# Editing a nanobody against ADP-ribose 1''-phosphate phosphatase

The starting design is a nanobody that rests its CDR2 and CDR3 loops on neighbouring patches of ADP-ribose 1''-phosphate phosphatase from Wickerhamomyces. Nothing here is measured in a lab: structures and outcomes alike are computed predictions. Residues are numbered sequentially along each chain, without an antibody numbering scheme.

Target sequence: MSINYIKGDLLKLLKSPIQKYILHSCNCLGSWGGGFAYQLSNRYPQARQAYERYCSDNTNTLGTAILIPSDDHKYQIICLFTSMGGGGLQDSPNEILKNTEKALNHLKTKIDEDSEIHMPMINSGIFRTPWEDTTNILQKFNYKYNVYVL

Starting nanobody: QVQLQESGGGLVQAGGSLRLSCAASGRTSSLIIMGWFRKAPGKEREFVAAIFVLFGFTYYADSVKGRFAFSRDNAKNTVYLQMNSLKPEDTAVYYCVAAEKFSLRWASSSSWSYWGQGTQVTVSS

The two are predicted to dock like this:
């Protein structure tokens, strides 16, 4: 397990001829309205539609993870369902942390435990969860994390 | 456990078409991805196509793009490989494959947990 920090915008800096995992946290309503999710929705409209359809068709997504391929096939987008709503006032930081851990446990059934993951600082913006609390959860798993900090 | 049963192989003339089927049974709800590999005499196993079970997105090897179409019937837990414009170099044993975990190296045969017995496809010139 490792946590490496990279200064810069993930989607601008991550360029590779080989496919990579991109991880982000998202809501169960199917709304990519802010932050990194908004960047994904603008760049990958097919992936956005798949996420929206999944949320419309499924009602028990909190604490789970899915994989959605990006439109250009360069990435597998890991969606962690960590909040019920799109705003920070509907979900407490403790609930977001619990659901982050549940979603990462679910992810273990879907990808290899030593996988390399590229991600923003999840949960820290709109959801007002201290990054240190999220890193305590990340350290419970054996992934190689590359965290992009603006 | 998951069991995979291929069918639909056979002999076809170059330029012809053939449709392969693969029925999955057992704990099929745990599958994330299904695919096809092929092995020609004197060659290593070669990735042909993959389909994401949840969303139905498909991937193809460059050698078959535009000629092969991969699809899934969720109700029957069955996948199909429609092979058109067949060439003699498509002659191989075709294996249905599946995995419960996704791998970024899905073109590698070692990334797949379940393998069918194979079905022979022979394309005559």
């Amino acid at each position: 397990m490792s946590i490496n920090y990279i200064k810069g915008d993930l989607l601008k800096l991550l360029k590779s001829p080989i496919q990579k995992y991109i991880l982000h946290s998202c809501n169960c309503l199917g709304s990519w309205g802010g932050g990194f999710a908004y960047q994904l929705s603008n760049r990958y409209p097919q992936a956005r539609q798949a996420y929206e359809r999944y949320c419309s068709d499924n009602t028990n997504t909190l604490g789970t993870a899915i994989l959605i391929p990006s439109d250009d096939h360069k990435y597998q987008i890991i969606c962690l369902f960590t909040s019920m709503g799109g705003g920070g006032l509907q979900d407490s930081p403790n609930e977001i942390l619990k659901n982050t851990e549940k979603a990462l446990n679910h992810l273990k059934t879907k990808i290899d435990e030593d996988s390399e993951i590229h991600m923003p600082m999840i949960n820290s913006g709109i959801f007002r969860t201290p990054w240190e609390d999220t890193t305590n959860i990340l350290q419970k798993f054996n992934y190689k994390y590359n965290v992009y900090v603006l | 456990q998951v069991q995979l049963q291929e069918s639909g192989g056979g002999l076809v003339q170059a330029g012809g078409s053939l449709r392969l089927s693969c029925a999955a049974s057992g704990r099929t709800s745990s599958l994330i991805i299904m695919g096809w590999f092929r092995k020609a005499p004197g060659k290593e196993r070669e990735f042909v196509a993959a389909i994401f079970v949840l969303f139905g997105f498909t991937y193809y090897a460059d050698s078959v793009k535009g000629r092969f179409a991969f699809s899934r019937d969720n109700a029957k837990n069955t996948v199909y490989l429609q092979m058109n414009s067949l060439k003699p170099e498509d002659t191989a044993v075709y294996y249905c494959v599946a995995a419960e975990k996704f791998s970024l190296r899905w073109a590698s045969s070692s990334s797949w947990s379940y393998w069918g017995q194979g079905t022979q496809v022979t394309v005559s010139s």

In CDR2, Phe52, Leu54, Phe55 and Phe57 cover a largely nonpolar area around the target's Ala50, Tyr54, Ile66, Ile68 and Pro69, while the binder's Tyr59 meets target His73. In CDR3, Lys101 and Phe102 hydrogen bond to the backbone of target Lys108 and Lys110, respectively, at the end of a helix. The binder's Leu104 lies against the target strand carrying Lys20 and Tyr21, and its Trp106 hydrogen bonds to target Gln19. From CDR1, Ile32 leans on target Lys110.

Each variant is built on, and compared with, the best design so far, called the template.

## 1. S103F

What happens when CDR3's small, polar Ser103 becomes a phenylalanine?

Result: Predicted affinity is lower. The serine only grazes target Tyr21, and the ring does no more. Meanwhile, the binder's Lys101 loses its hydrogen bond to target Lys108, so the added bulk may disturb the loop without adding useful contact.

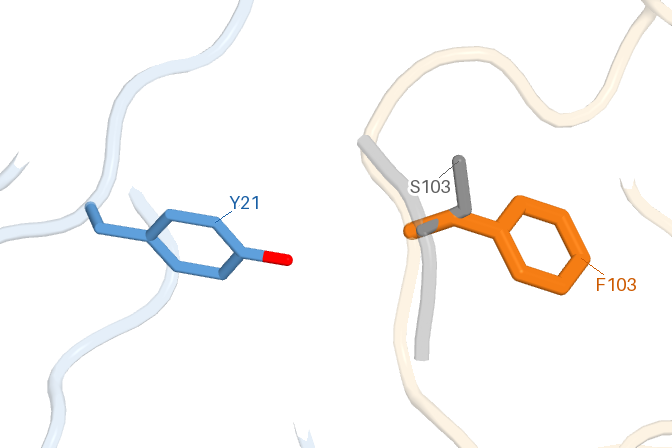
S103F beside target Tyr21, with the old side chain in gray, the new one in orange and target residues in blue. Dashes in these pictures mark polar contacts in a single prediction; the text follows the consensus of the predictions, so the two can differ.

## 2. L54P + F57L

How does CDR2 respond to a proline at 54 and a leucine at 57?

Result: The modelled interface deteriorates. Leu54 rests on target Tyr54 and Ile66, whereas proline makes no lasting contact. Leu57 keeps target Pro69 but trades Ala50 for His73. The binder's Phe55 also leaves target Tyr54, and its Leu104 leaves target Gln76. Thinner nonpolar coverage is a plausible cause, though either edit could be responsible.

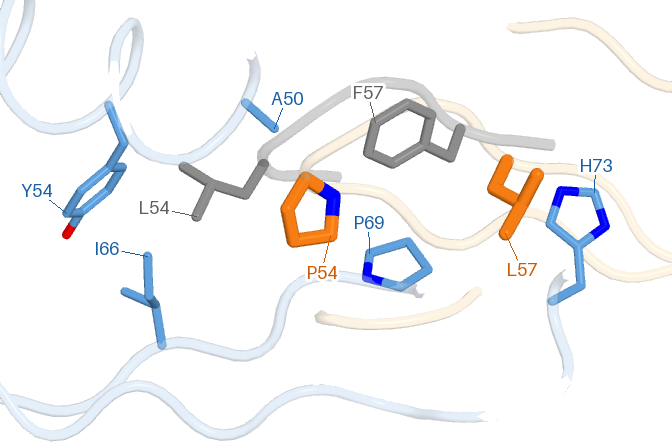
L54P + F57L with target Ala50, Tyr54, Ile66, Pro69 and His73.

## 3. I32V

Does it matter if CDR1's Ile32 is shortened by one carbon?

Result: Predicted affinity is about the same, and the template stays. Isoleucine sits against target Lys110, which valine hardly reaches. That contact apparently contributes little.

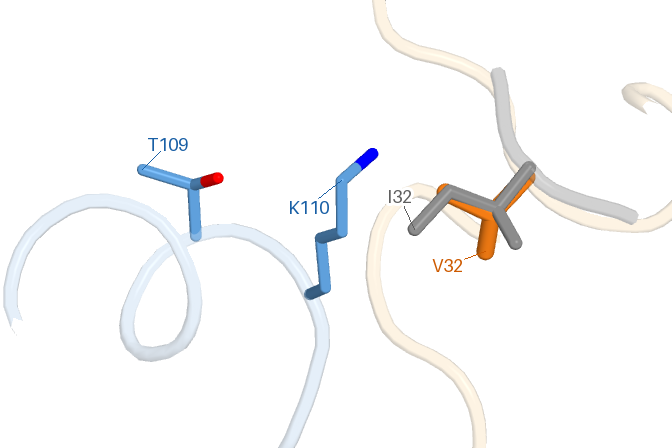
I32V near target Thr109 and Lys110.

## 4. E100K

What follows from reversing the charge at position 100 in CDR3?

Result: Predicted affinity increases, and this variant becomes the template. Glutamate and lysine both merely brush target Thr109 and Lys110, so the contacts do not explain the gain. Simple charge pairing does not either, since the nearby target lysine is also positive.

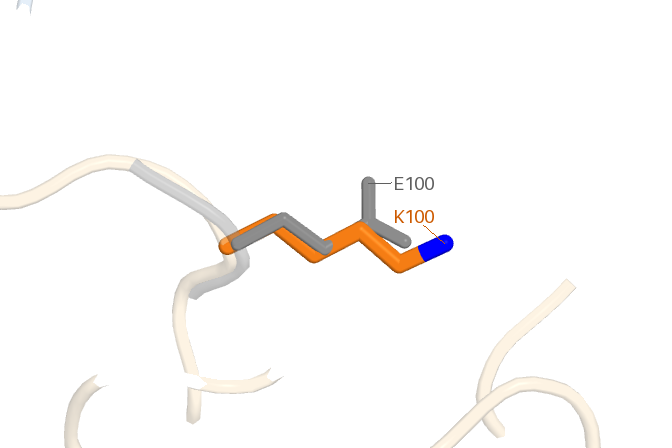
E100K, with no target residue close enough to be drawn.

## 5. I32Y + L54E

What do a tyrosine in CDR1 and a glutamate in CDR2 do together?

Result: Predicted affinity decreases. Tyr32 adds target Leu67 to the existing Lys110 contact. Glu54 replaces leucine's nonpolar contacts with a hydrogen bond to target Tyr54 and a salt bridge to target Lys110. Elsewhere, the binder's Phe55 shifts from target Ala50 to Ile66, and its Phe102 loses a backbone hydrogen bond to target Tyr21. The new polar bonds may not repay the cost of taking a charge out of water.

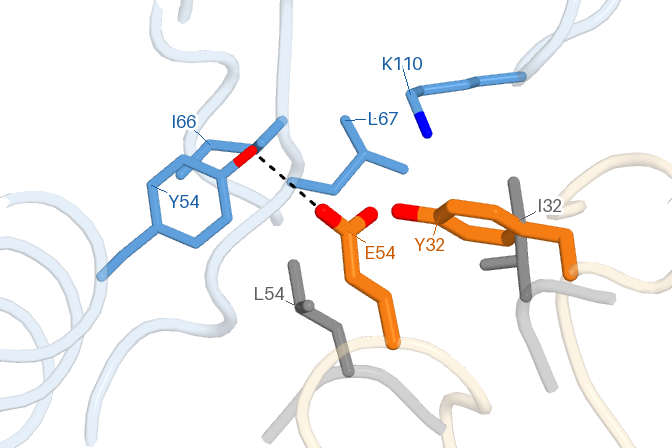
I32Y + L54E with target Tyr54, Ile66, Leu67 and Lys110.

## 6. I32Y

How does the CDR1 tyrosine fare alone?

Result: The modelled interface deteriorates. Tyr32 gives up isoleucine's contact with target Lys110 to lie against target Leu67 and hydrogen bond to its backbone. The binder's Leu54 also comes off target Ile66. In this template the ring may crowd CDR2, though the contacts leave the cause uncertain.

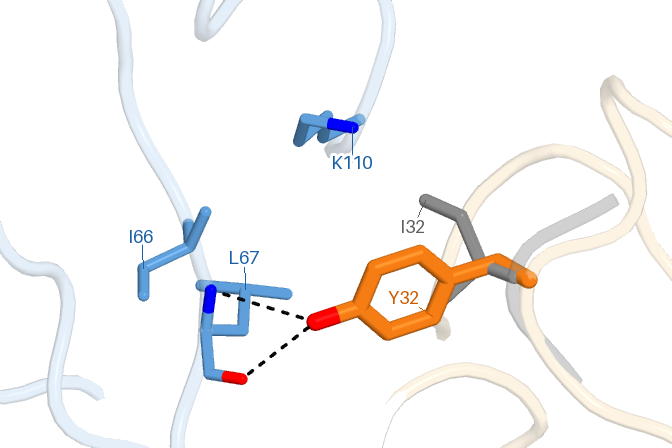
I32Y with target Ile66, Leu67 and Lys110.

## 7. L54E

And what does the CDR2 glutamate do alone?

Result: Predicted affinity is lower. Glu54 still touches target Tyr54 but loses Ile66 and forms no salt bridge, while the binder's Phe55 leaves target Ala50. A carboxylate seems a poor substitute for leucine beside this nonpolar surface.

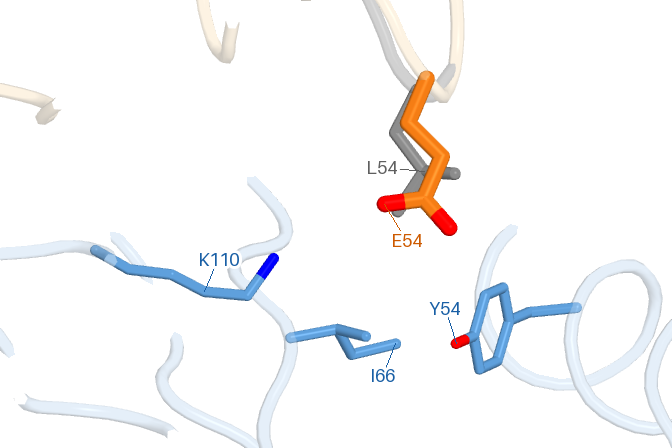
L54E with target Tyr54, Ile66 and Lys110.

## 8. F52E + W106Y

What if CDR2's Phe52 becomes glutamate while CDR3's Trp106 becomes tyrosine?

Result: The modelled interface improves, and both edits join E100K in the template. Phe52 lies on target Pro69 and Gln76, but Glu52 has no regular partner. At 106, both the template's tryptophan and the new tyrosine only skim target Gln19.

The gains appear elsewhere: the binder's Phe55 reaches target Ile66, Phe57 reaches target Ile68, and Lys101 reaches target Ile111, although Phe102 loses its backbone hydrogen bond to target Tyr21. The loops may settle more closely, but neither edit can be credited separately.

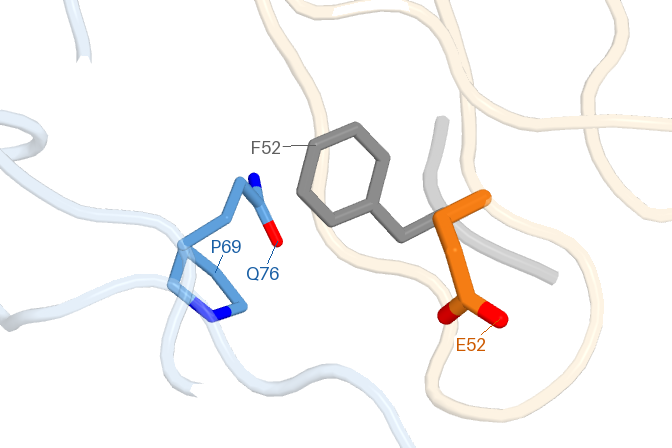
F52E with target Pro69 and Gln76.

## 9. F57K

How does a flexible, positive lysine compare with the ring at CDR2 position 57?

Result: Predicted affinity decreases sharply. Phe57 covers target Ile68 and Pro69. Lysine keeps Pro69 but leaves Ile68 and hydrogen bonds to target His73, while the binder's Leu104 loses target Gln76. This lone edit suggests that a polar bond cannot replace the ring's broad nonpolar face.

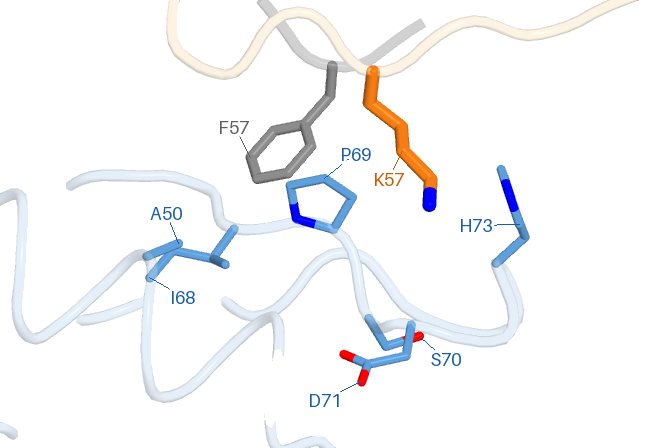
F57K with target Ala50, Ile68, Pro69, Ser70, Asp71 and His73.

## 10. I32Y

What does tyrosine at CDR1 position 32 do in the current template?

Result: Predicted affinity is essentially unchanged, so the edit is not kept. The ring holds isoleucine's contact with target Lys110 and adds Leu67. The penalty seen in variant 6 is absent, which suggests that it depends on the surrounding residues.

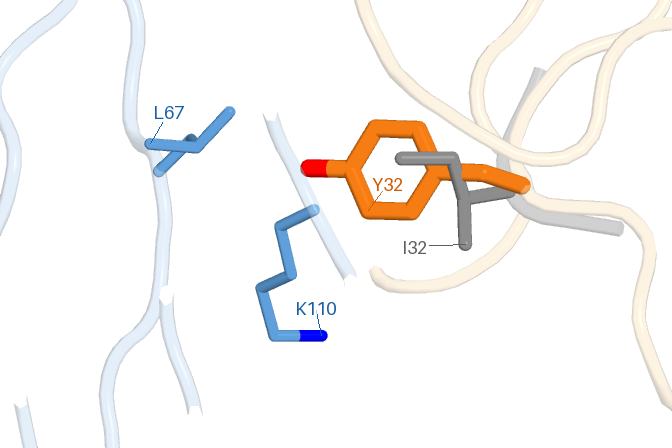
I32Y with target Leu67 and Lys110.

## 11. F57E + T58D

What is the effect of two adjacent negative charges in CDR2?

Result: The modelled interface deteriorates badly. Like lysine, Glu57 leaves target Ile68, keeps Pro69 and hydrogen bonds to His73. Asp58 loses threonine's faint touch on target His73. The binder's Leu54 and Phe55 both lose target Ile66, and Phe55 also swaps target Tyr54 for Pro69.

A new salt bridge from binder Arg105 to target Asp112 does not compensate. Losing the ring at 57 is a likely cause, though Asp58 may contribute.

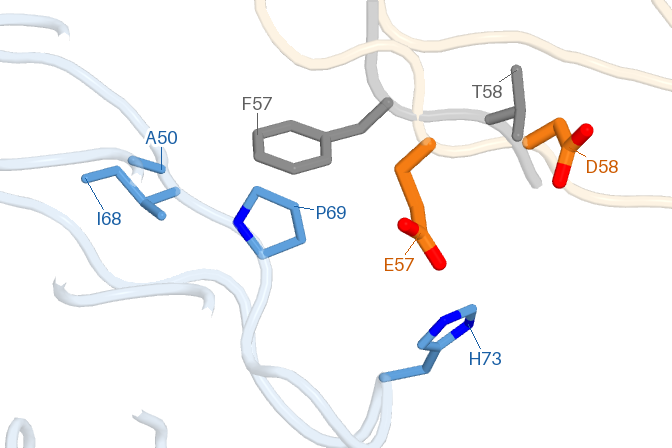
F57E + T58D with target Ala50, Ile68, Pro69 and His73.

## 12. F55L

What happens when CDR2's Phe55 becomes a smaller, still nonpolar leucine?

Result: Predicted affinity is higher, and F55L enters the template. Phenylalanine spans target Ala50, Tyr54, Ile66 and Ile68, while leucine keeps just Tyr54 and Ile66. The binder's Leu54 loosens from target Ile66, and its Tyr59 gains target Pro69. The smaller side chain may let the loop seat more comfortably despite touching less itself.

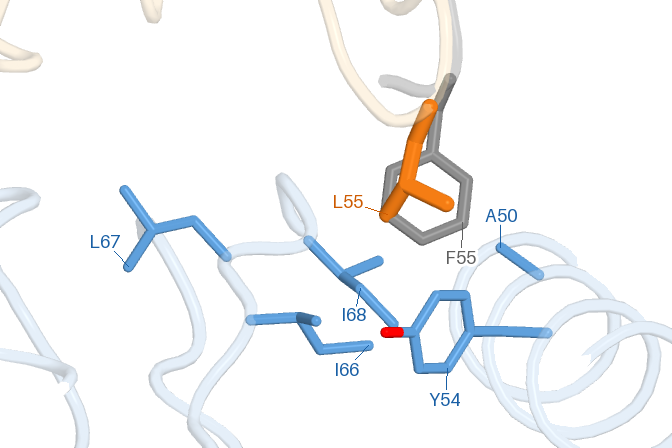
F55L with target Ala50, Tyr54, Ile66, Leu67 and Ile68.

## 13. I32F

How does a ring without a hydroxyl behave at CDR1 position 32?

Result: The modelled interface holds about level, and the template stays. Ile32 now makes only glancing contact with target Thr109 and Lys110, whereas phenylalanine settles against target Leu67 and Lys110. Extra contact here brings no clear benefit.

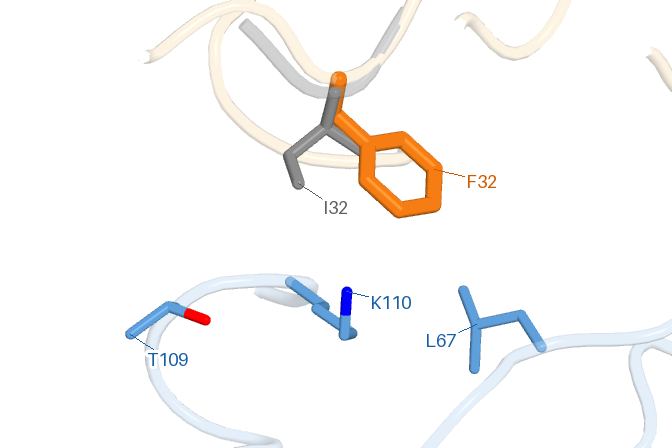
I32F with target Leu67, Thr109 and Lys110.

## 14. L54Y + F57W

What comes of enlarging both positions 54 and 57 in CDR2?

Result: Predicted affinity decreases. Leu54 only brushes target Tyr54, Ile66 and Lys110 in this template, and the binder's new tyrosine both lies against and hydrogen bonds to the target's Tyr54. Trp57 keeps target Ala50 and Pro69 but loses Ile68, and the binder's Tyr59 comes off target Pro69. The larger rings may fit less snugly, but their effects cannot be separated.

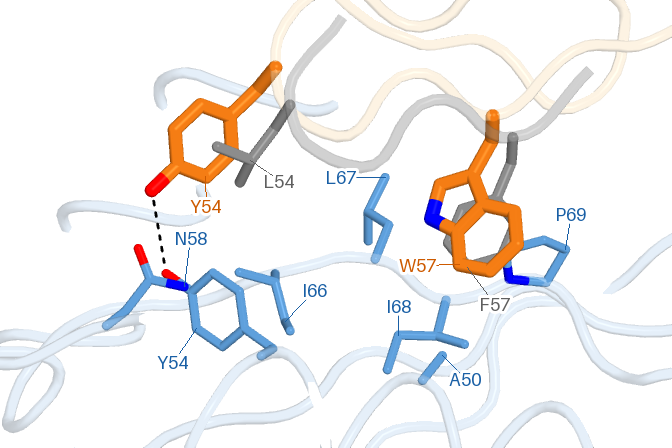
L54Y + F57W with target Ala50, Tyr54, Asn58, Ile66, Leu67, Ile68 and Pro69.

## 15. I32Y

How does the CDR1 tyrosine fare with leucine now at binder position 55?

Result: There is no clear change in predicted affinity, and Ile32 remains. Like phenylalanine, tyrosine turns a light touch on target Thr109 and Lys110 into fuller contact with Leu67 and Lys110. The hydroxyl appears to add nothing.

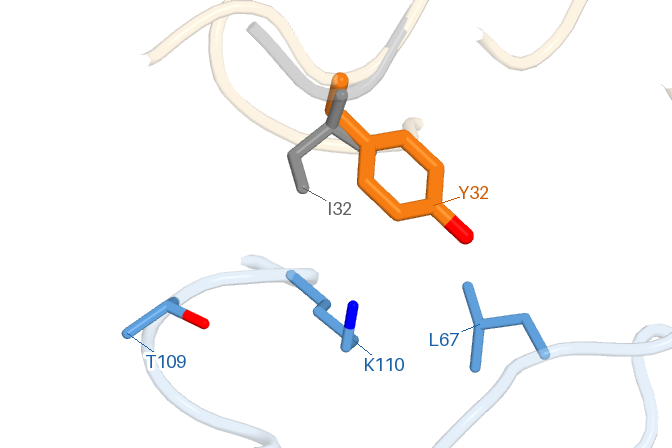
I32Y with target Leu67, Thr109 and Lys110.

## 16. K101D

What happens when CDR3's long, positive Lys101 becomes a short, negative aspartate?

Result: Predicted affinity is far lower, and the variant has no reliably modelled binding position. In the template, Lys101 hydrogen bonds to the backbone of target Lys108 and lies along target Lys110 and Ile111. A helix's C-terminal end exposes carbonyl oxygens that suit a positive hydrogen bond donor. Aspartate probably lacks both the reach and the charge for this site.

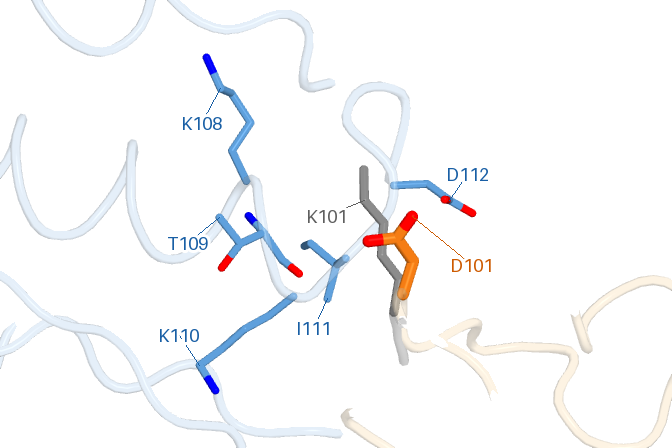
K101D laid onto the earlier design's pose, with target Lys108, Thr109, Lys110, Ile111 and Asp112.

## The final design

The best design is variant 12, carrying F52E + F55L + E100K + W106Y. Its predicted affinity is far higher than the starting design's, and its interface is modelled with confidence.

Final nanobody: QVQLQESGGGLVQAGGSLRLSCAASGRTSSLIIMGWFRKAPGKEREFVAAIEVLLGFTYYADSVKGRFAFSRDNAKNTVYLQMNSLKPEDTAVYYCVAAKKFSLRYASSSSWSYWGQGTQVTVSS

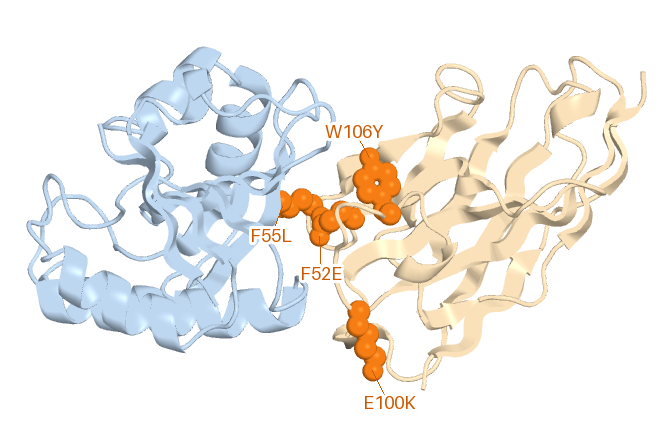
The whole final complex, with the target in pale blue, the binder in pale orange and side chains that differ from the start as orange spheres.

## What this target wants

In CDR2, the predictions favor nonpolar side chains of the proper size: leucine at 55 against target Tyr54 and Ile66, and phenylalanine at 57 across target Ala50, Ile68 and Pro69. The binder's Tyr59 extends this patch over target Pro69 and His73 and hydrogen bonds to target Gln76.

In CDR3, they favor lysine at 101, by the target's helix end. Binder Phe102 rests on target Tyr21, Leu67 and Gln76 and bonds backbone to backbone with target Lys110, while binder Leu104 covers target Gln19 to Tyr21 and Gln76. Both belong to the modelled core, though no alternatives to them are tested.

At the binder's margins, the predictions prefer lysine to glutamate at 100 and favor Glu52 with Tyr106 as a pair. Position 32 usually tolerates other hydrophobic or aromatic residues without gain. The predictions argue against a charge at 57, glutamate at 54, aspartate at 101, phenylalanine at 103 and enlarging 54 and 57 together, even where the edit brings a new hydrogen bond or salt bridge.